Biochemist: A tryptophan sits in a loop at this site on phosphoribosylglycinamide formyltransferase from Microbacteriaceae, and the binder facing it is an antibody Fv.

The target sequence is: MDPWHPLVERVRAVCLELPEAVEVEAWGRPTFRAAKPIFVHVSASMERPLSIVLKTDPVEHLALVQDDRFFGPPYYDRDHWVGVDLDRPETDWALIAELIETSYRQVANRRQLTALDAMRPEHAGP

The starting design is: VH: EVQLVESGGGLVQPGGSLRLSCAASGFDFDDSSIHWVRQAPGKGLEWVAYIVVSNSKTYYADSVKGRFTISADTSKNTAYLQMNSLRAEDTAVYYCARFEFDIDDEDYIRFYWGQGTLVTVSS VL: DIQMTQSPSSLSASVGDRVTITCRASQSFQIKVAWYQQKPGKAPKLLIYSDDNLDSGVPSRFSGSRSGTDFTLTISSLQPEDFATYYCQQISFFDNFTFGQGTKVEIK

The two are predicted to dock like this:
């Protein structure tokens, strides 16, 4: 799978706008990290050659895995990680961007969260 | 230190039943997946089943589907393999193994193995 | 499922020989390979994890490598205590694991 595929580039653009986000290759694929912890992992399988794995809000996780656009990755679904198949005509990129930011918030440190909140002044939490 | 101790092996007749236990310590059992792997005499390693403890999802090899049931009891930090309708070809040493994985570190992926328990299916 | 084809099934070698065991995976991406040594009557012992990382306490004569779908365990100078059966195991990021069929190493 090409790490410069247009769908991967779109994910990269969203991920790297987040405070101090970095791209690090792992498992032969791009990962996006809030320094050390991953918040998006670009992945592939025979069934889903263009997907990402990200950490969801615990409250929303069960509802998301009921939607056929999402799947439960093996070994990770206990920590609210989901897979998202990007190679679908109905992919909602506004939703994807929101889920990426939510995943970042699950793993980022306090300073990074403060910086992100500053980027969202009218709708940032307290 | 991670420890996995299998028990419950023994001699059983074809068609019989046996329950294996895997007592775990030294790790967070609730956040683990527990695997059973068997090895018939003189043969290689064959995966049998695993359970994701936190959500009780179970997975089975085709050779045991419908006959074996994997389960976990988090209050006892113990996984079980219930084996029904046993056949001679189920004779093996059964190992319990813990899969350990860190999504943030691709070099941190490995199994920890118990010492095994022998199951003999013979008339 | 990702299949692992291990070769050879057995080999004979003398103390001091270089020994190479190969596993071929049915796909190359998003997997890691572990190598195990097993002596009769014992549980498998981990030698190499994540393709090429030596487990604690394992002698440096053991090494692992990968090239595409080919994964290799090398013993640079075979010792008498290395008489054993060796297994590869693949671990995929999203899926289950599978074992190679095993390689029995006999010392001449």

How do they meet?

Structural biologist: That tryptophan, W27, lies against both antibody chains, while another target loop presents Y75, Y76, D77 and R78. Binder residues carry VH or VL, numbered sequentially along each chain, and unprefixed residues are the target's. All structures and binding changes here come from computer prediction, with nothing measured at the bench. Each mutant is built on the best design so far, the template.

Biochemist: What happens with VH S32G and VH I109R?

Structural biologist: Predicted affinity falls sharply. In CDR-H3, the arginine still lies against W27, as the isoleucine does, while the glycine loses a faint contact with R78. VH Y50 also leaves Y75. A long, charged side chain may fit poorly here, but either swap could be responsible.

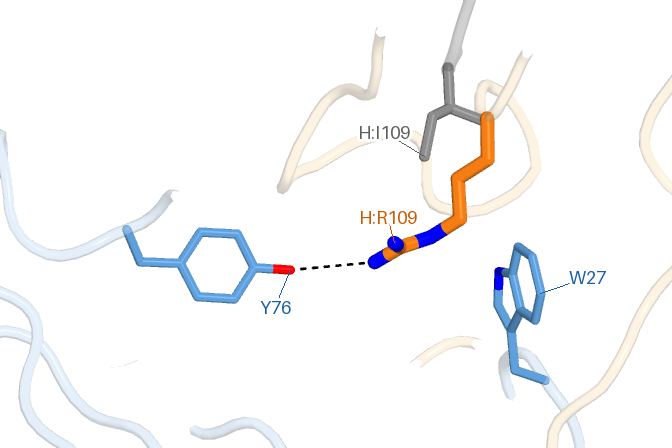
VH I109R is shown near W27 and Y76, with the old side chain gray, the new one orange and target residues blue. Here and below, any dashes link polar atoms that lie close in one sampled model; the discussion ignores those that don't recur across predictions.

Biochemist: And VH N55S with VH I109T?

Structural biologist: Predicted binding is about the same, so the template stays. Serine keeps the asparagine's hydrogen bond from CDR-H2 to D77, and threonine, branched like isoleucine, still rests on W27.

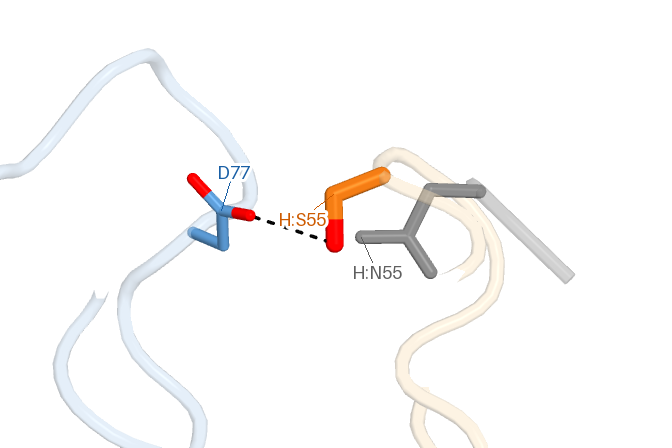
VH N55S is shown with target D77.

Biochemist: What about VH F99L with VL K32L?

Structural biologist: That mutant is predicted to bind far more weakly. In the template, VH F99 meets Y75 and VL K32 lies along W27, so two contacts with aromatic rings are altered together. No reliable arrangement of the complex emerges, leaving the leucines' contacts unknown.

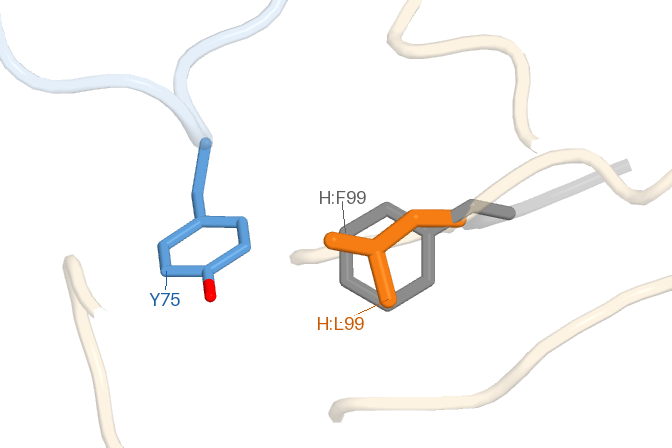
VH F99L is shown with target Y75.

Biochemist: How do VH S32Y and VH R110K fare?

Structural biologist: Predicted affinity is essentially unchanged, and neither is kept. Neither position holds the target firmly before or after, which may explain the tolerance, although VL Q30 loses A44 and VL F94 trades V53 for A44.

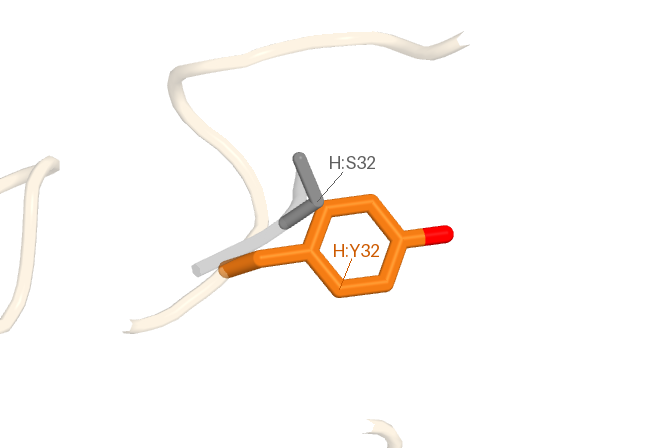
VH S32Y is shown with no target residue near enough to draw.

Biochemist: Suppose VH S32N comes with VH I103L?

Structural biologist: Predicted binding is weaker. The asparagine gains a hydrogen bond to the D77 backbone, and the CDR-H3 leucine adds I38 to the isoleucine's contacts with Y76 and W81. However, hydrogen bonds from VH N55 to D77 and from VL Q30 to the A44 backbone disappear, perhaps outweighing those gains.

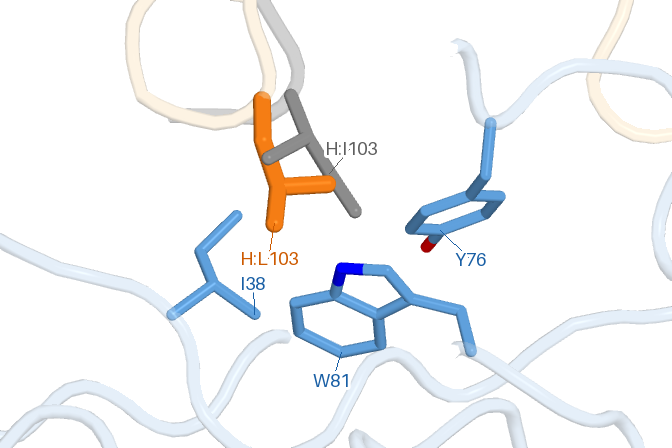
VH I103L is shown among target I38, Y76 and W81.

Biochemist: What do VH E106I and VL D95S do?

Structural biologist: Predicted affinity falls a long way. VH E106 rests against A26 and W27 and hydrogen-bonds to the W27 backbone, whereas VL D95 only grazes P74 and Y75. An isoleucine side chain cannot make that bond, a plausible cost, but the mutant's placement is too uncertain to confirm it.

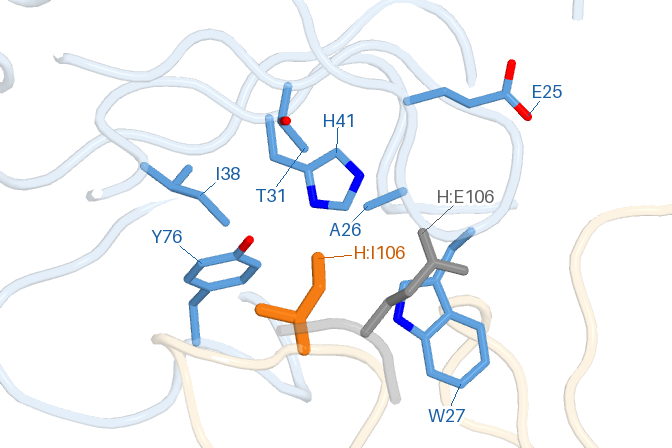
VH E106I is shown with target residues including E25, A26 and W27.

Biochemist: And VH F99M with VL F93N?

Structural biologist: This pair is predicted to bind more weakly. Methionine loses the phenylalanine's contact with Y75. In CDR-L3, asparagine gives up W27, H41 and Y76 for M46, and the antibody shifts. Both swaps remove a nonpolar ring from aromatic neighbors, so both may contribute.

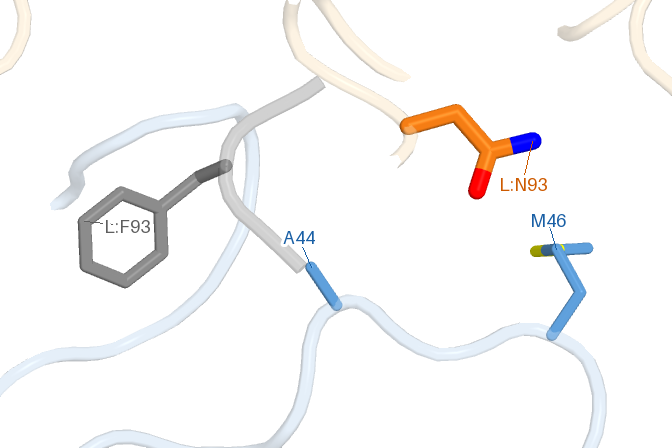
VL F93N is shown near target A44 and M46, with the old binder overlaid on the new pose.

Biochemist: What comes of VH Y108V with VL Q30E?

Structural biologist: Predicted affinity rises, and this becomes the template. The CDR-L1 glutamate stays against R29 and S43, replacing the glutamine's hydrogen bond to the A44 backbone with one to S43 and a backbone-to-backbone bond with W27. Its negative charge may suit R29. VH 108 has no stable target contact either way, though an indirect effect remains possible.

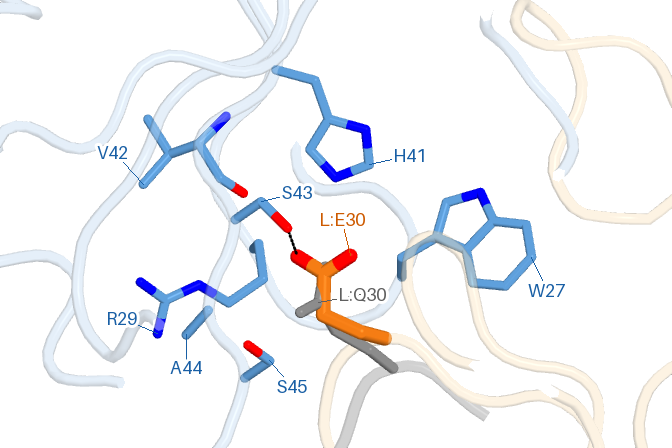
VL Q30E is shown with target residues including W27, R29, S43 and A44.

Biochemist: From there, what about VH D31W and VH F101M?

Structural biologist: Predicted binding weakens. In CDR-H1, tryptophan leans on D77 and R78 but sacrifices the aspartate's salt bridge to R78. Methionine retains the phenylalanine's contacts with Y75 and Y76, though the binder moves. Losing either the charge pair or the rigid ring could matter.

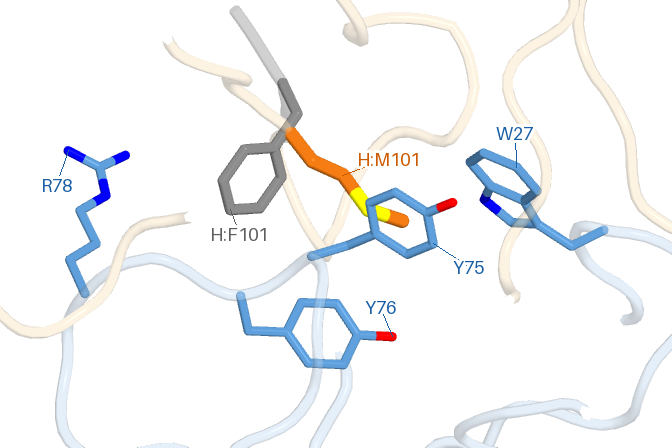
VH F101M is shown with target W27, Y75, Y76 and R78.

Biochemist: Take VH D104E, VH I109Y and VL F94W together.

Structural biologist: Predicted affinity falls steeply. VH D104 touches P37 and makes backbone-mediated hydrogen bonds with R33 and I38, while the longer glutamate merely rests on I38. The tyrosine adds a hydrogen bond to W27 and the tryptophan one to S43, but VL F93 loses Y76. Enlarging all three side chains may disturb a close fit.

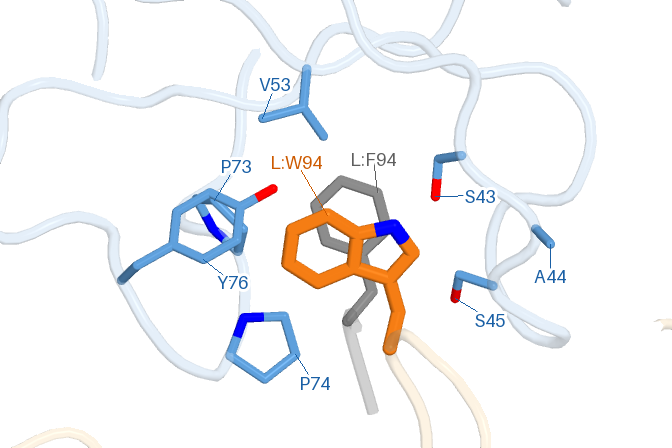
VL F94W is shown with target residues including S43, S45, V53 and P74.

Biochemist: What if VH N55S is paired with VL F93L?

Structural biologist: The mutant is predicted to bind more tightly, and both swaps enter the template. VH 55 only brushes the target before and after. The leucine keeps W27 but lacks the phenylalanine's contacts with H41 and Y76, so the contacts don't explain the gain.

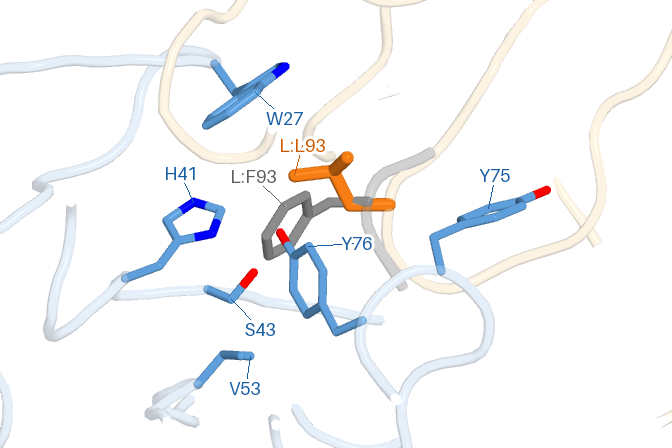
VL F93L is shown with target residues including W27, H41 and Y76.

Biochemist: How about VH S55Y, VH D105V and VL E30V?

Structural biologist: Predicted binding is much weaker. Valine at VL 30 cannot reproduce the glutamate's salt bridge to R29 or its hydrogen bonds to H41 and S43. The antibody repositions, VH Y55 reaches H61, and VH V105 loses a marginal touch on W27. The missing polar network is a likely contributor, though it isn't isolated.

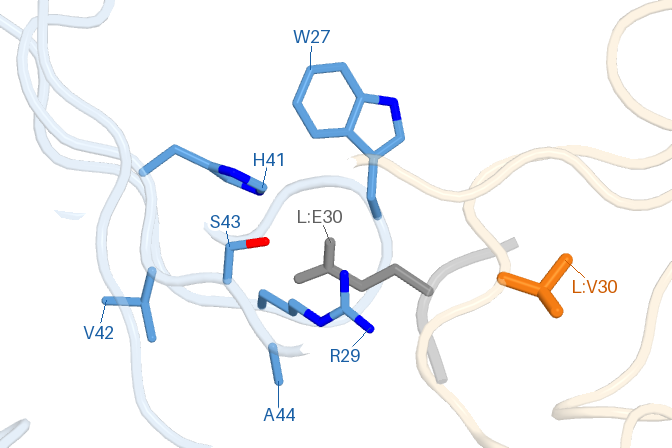
VL E30V is shown with target residues including R29, H41 and S43.

Biochemist: And VH K57R with VH I109V?

Structural biologist: Predicted affinity holds roughly level, so the template stands. Arginine preserves the lysine's salt bridge to D77 and reaches G72 and the P73 backbone. Valine contacts W27, which the isoleucine doesn't steadily do in this template, while VL E30 loses its bond to S43. These conservative changes seem to balance out.

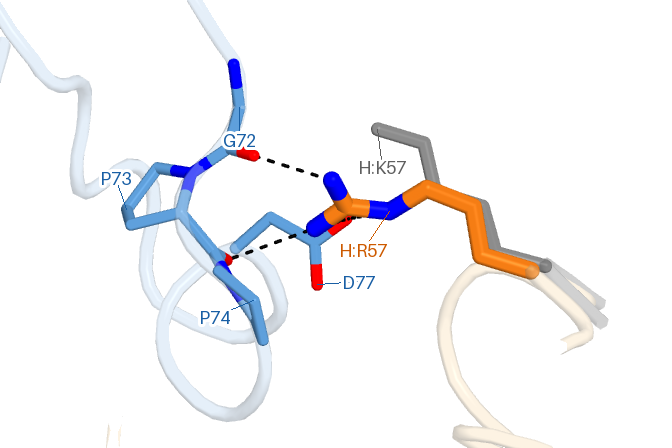
VH K57R is shown near target G72, P73, P74 and D77, with the old binder overlaid on the new pose.

Biochemist: What follows from VH D31Y, VH K57Y and VL L93G?

Structural biologist: The design is predicted to bind much more weakly. The tyrosines forfeit salt bridges to R78 and D77, and glycine has no side chain to cover W27. The binder settles differently, with VH Y31 still against R78 and VH Y57 meeting R48, F71 and G72. Those contacts apparently cannot make up for the losses.

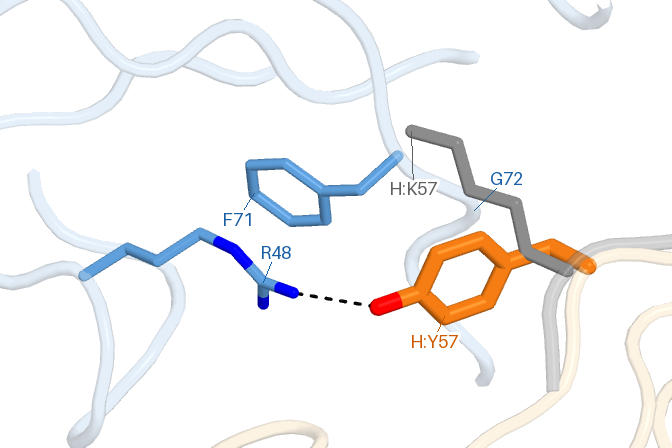
VH K57Y is shown near target R48, F71 and G72, with the old binder overlaid on the new pose.

Biochemist: What about VH V52N, VL D95P and VL F97H?

Structural biologist: Predicted binding is stronger, and all three are carried forward. Each position goes from a glancing contact to a definite one. VH N52 hydrogen-bonds to the side chain and backbone of D77, VL P95 sits against P74, and VL H97 both touches and hydrogen-bonds to Y75. VH H35 also bonds to Y75, while VH K57 trades its salt bridge for a bond to the G72 backbone. Together they seem to match this loop better.

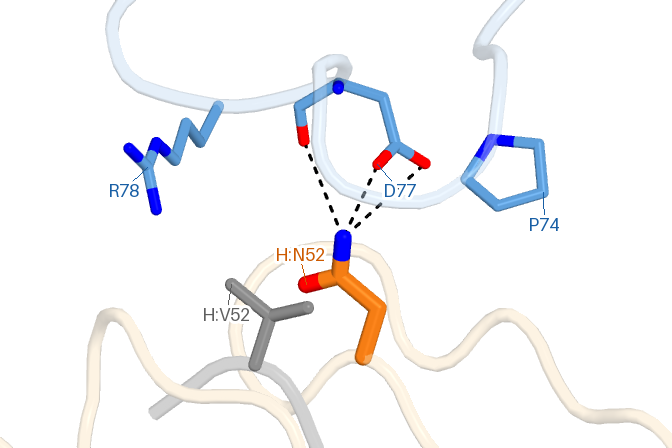
VH V52N is shown with target P74, D77 and R78.

Biochemist: And VH N52Y, VH S54L and VH D105Q?

Structural biologist: Predicted affinity falls. Tyrosine lies against R78 but gives up the asparagine's hydrogen bonds to D77. The other positions lose only fleeting contacts, so I suspect those bonds matter most.

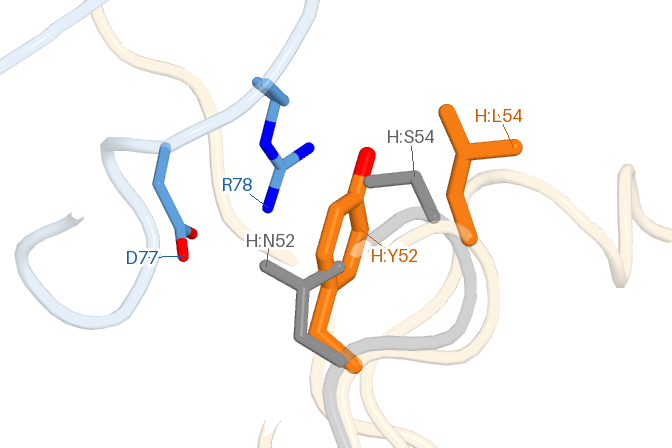
VH N52Y and VH S54L are shown with target D77 and R78.

Biochemist: How does VH Y59I with VH F101Y turn out?

Structural biologist: It is predicted to bind more weakly. Isoleucine loses the tyrosine's hydrogen bond to E47 and most of its contact with P74. VH Y101 bonds to R78 and the Y75 backbone but no longer lies against W27 and Y76. New polar contacts may be poor compensation for lost ring packing.

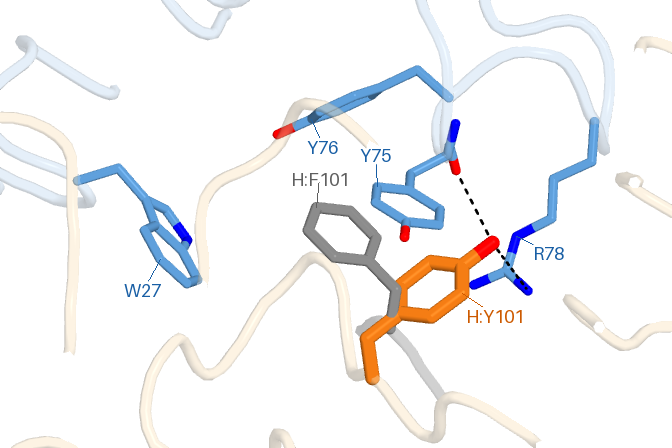
VH F101Y is shown with target W27, Y75, Y76 and R78.

Biochemist: Which design comes out best overall?

Structural biologist: The one carrying VH V52N, VH N55S and VH Y108V with VL Q30E, VL F93L, VL D95P and VL F97H. Its predicted binding is far stronger than the starting design's, and its interface is modelled with confidence.

Its sequence is: VH: EVQLVESGGGLVQPGGSLRLSCAASGFDFDDSSIHWVRQAPGKGLEWVAYINVSSSKTYYADSVKGRFTISADTSKNTAYLQMNSLRAEDTAVYYCARFEFDIDDEDVIRFYWGQGTLVTVSS VL: DIQMTQSPSSLSASVGDRVTITCRASQSFEIKVAWYQQKPGKAPKLLIYSDDNLDSGVPSRFSGSRSGTDFTLTISSLQPEDFATYYCQQISLFPNHTFGQGTKVEIK

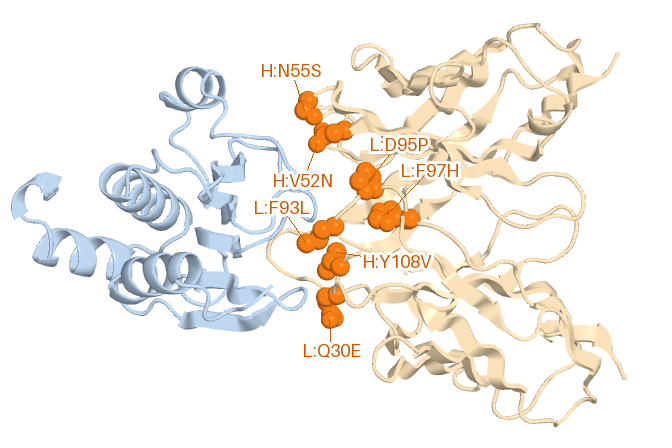
The whole final complex is shown with the target pale blue, the binder pale orange and side chains that differ from the start as orange spheres.

Biochemist: So what does this target want from a binder?

Structural biologist: The predictions favor nonpolar cover for its aromatic residues: VH F99 on Y75, VH F101 across W27, Y75 and Y76, VH I103 against Y76 and W81, and VL L93 beside W27. VL K32 and a compact side chain at VH 109 complete the surroundings of W27.

Around that core, they favor well-placed polar groups. VH N52 and VH S55 bond to D77, histidines at VH 35 and VL 97 to Y75, and VH Y59 to E47, while VH D104 and VH E106 hold the backbone at I38 and W27. Proline at VL 95 fits against P74, and glutamate is favored at VL 30, although its partners vary and it ends up against W27 and G28.

The predictions argue against bulky replacements at VH 31, 52, 55 and 109, against asparagine or glycine at VL 93, and against stripping out the interface's rings or acidic anchors. Because the swaps come in groups, each single-position preference remains an inference.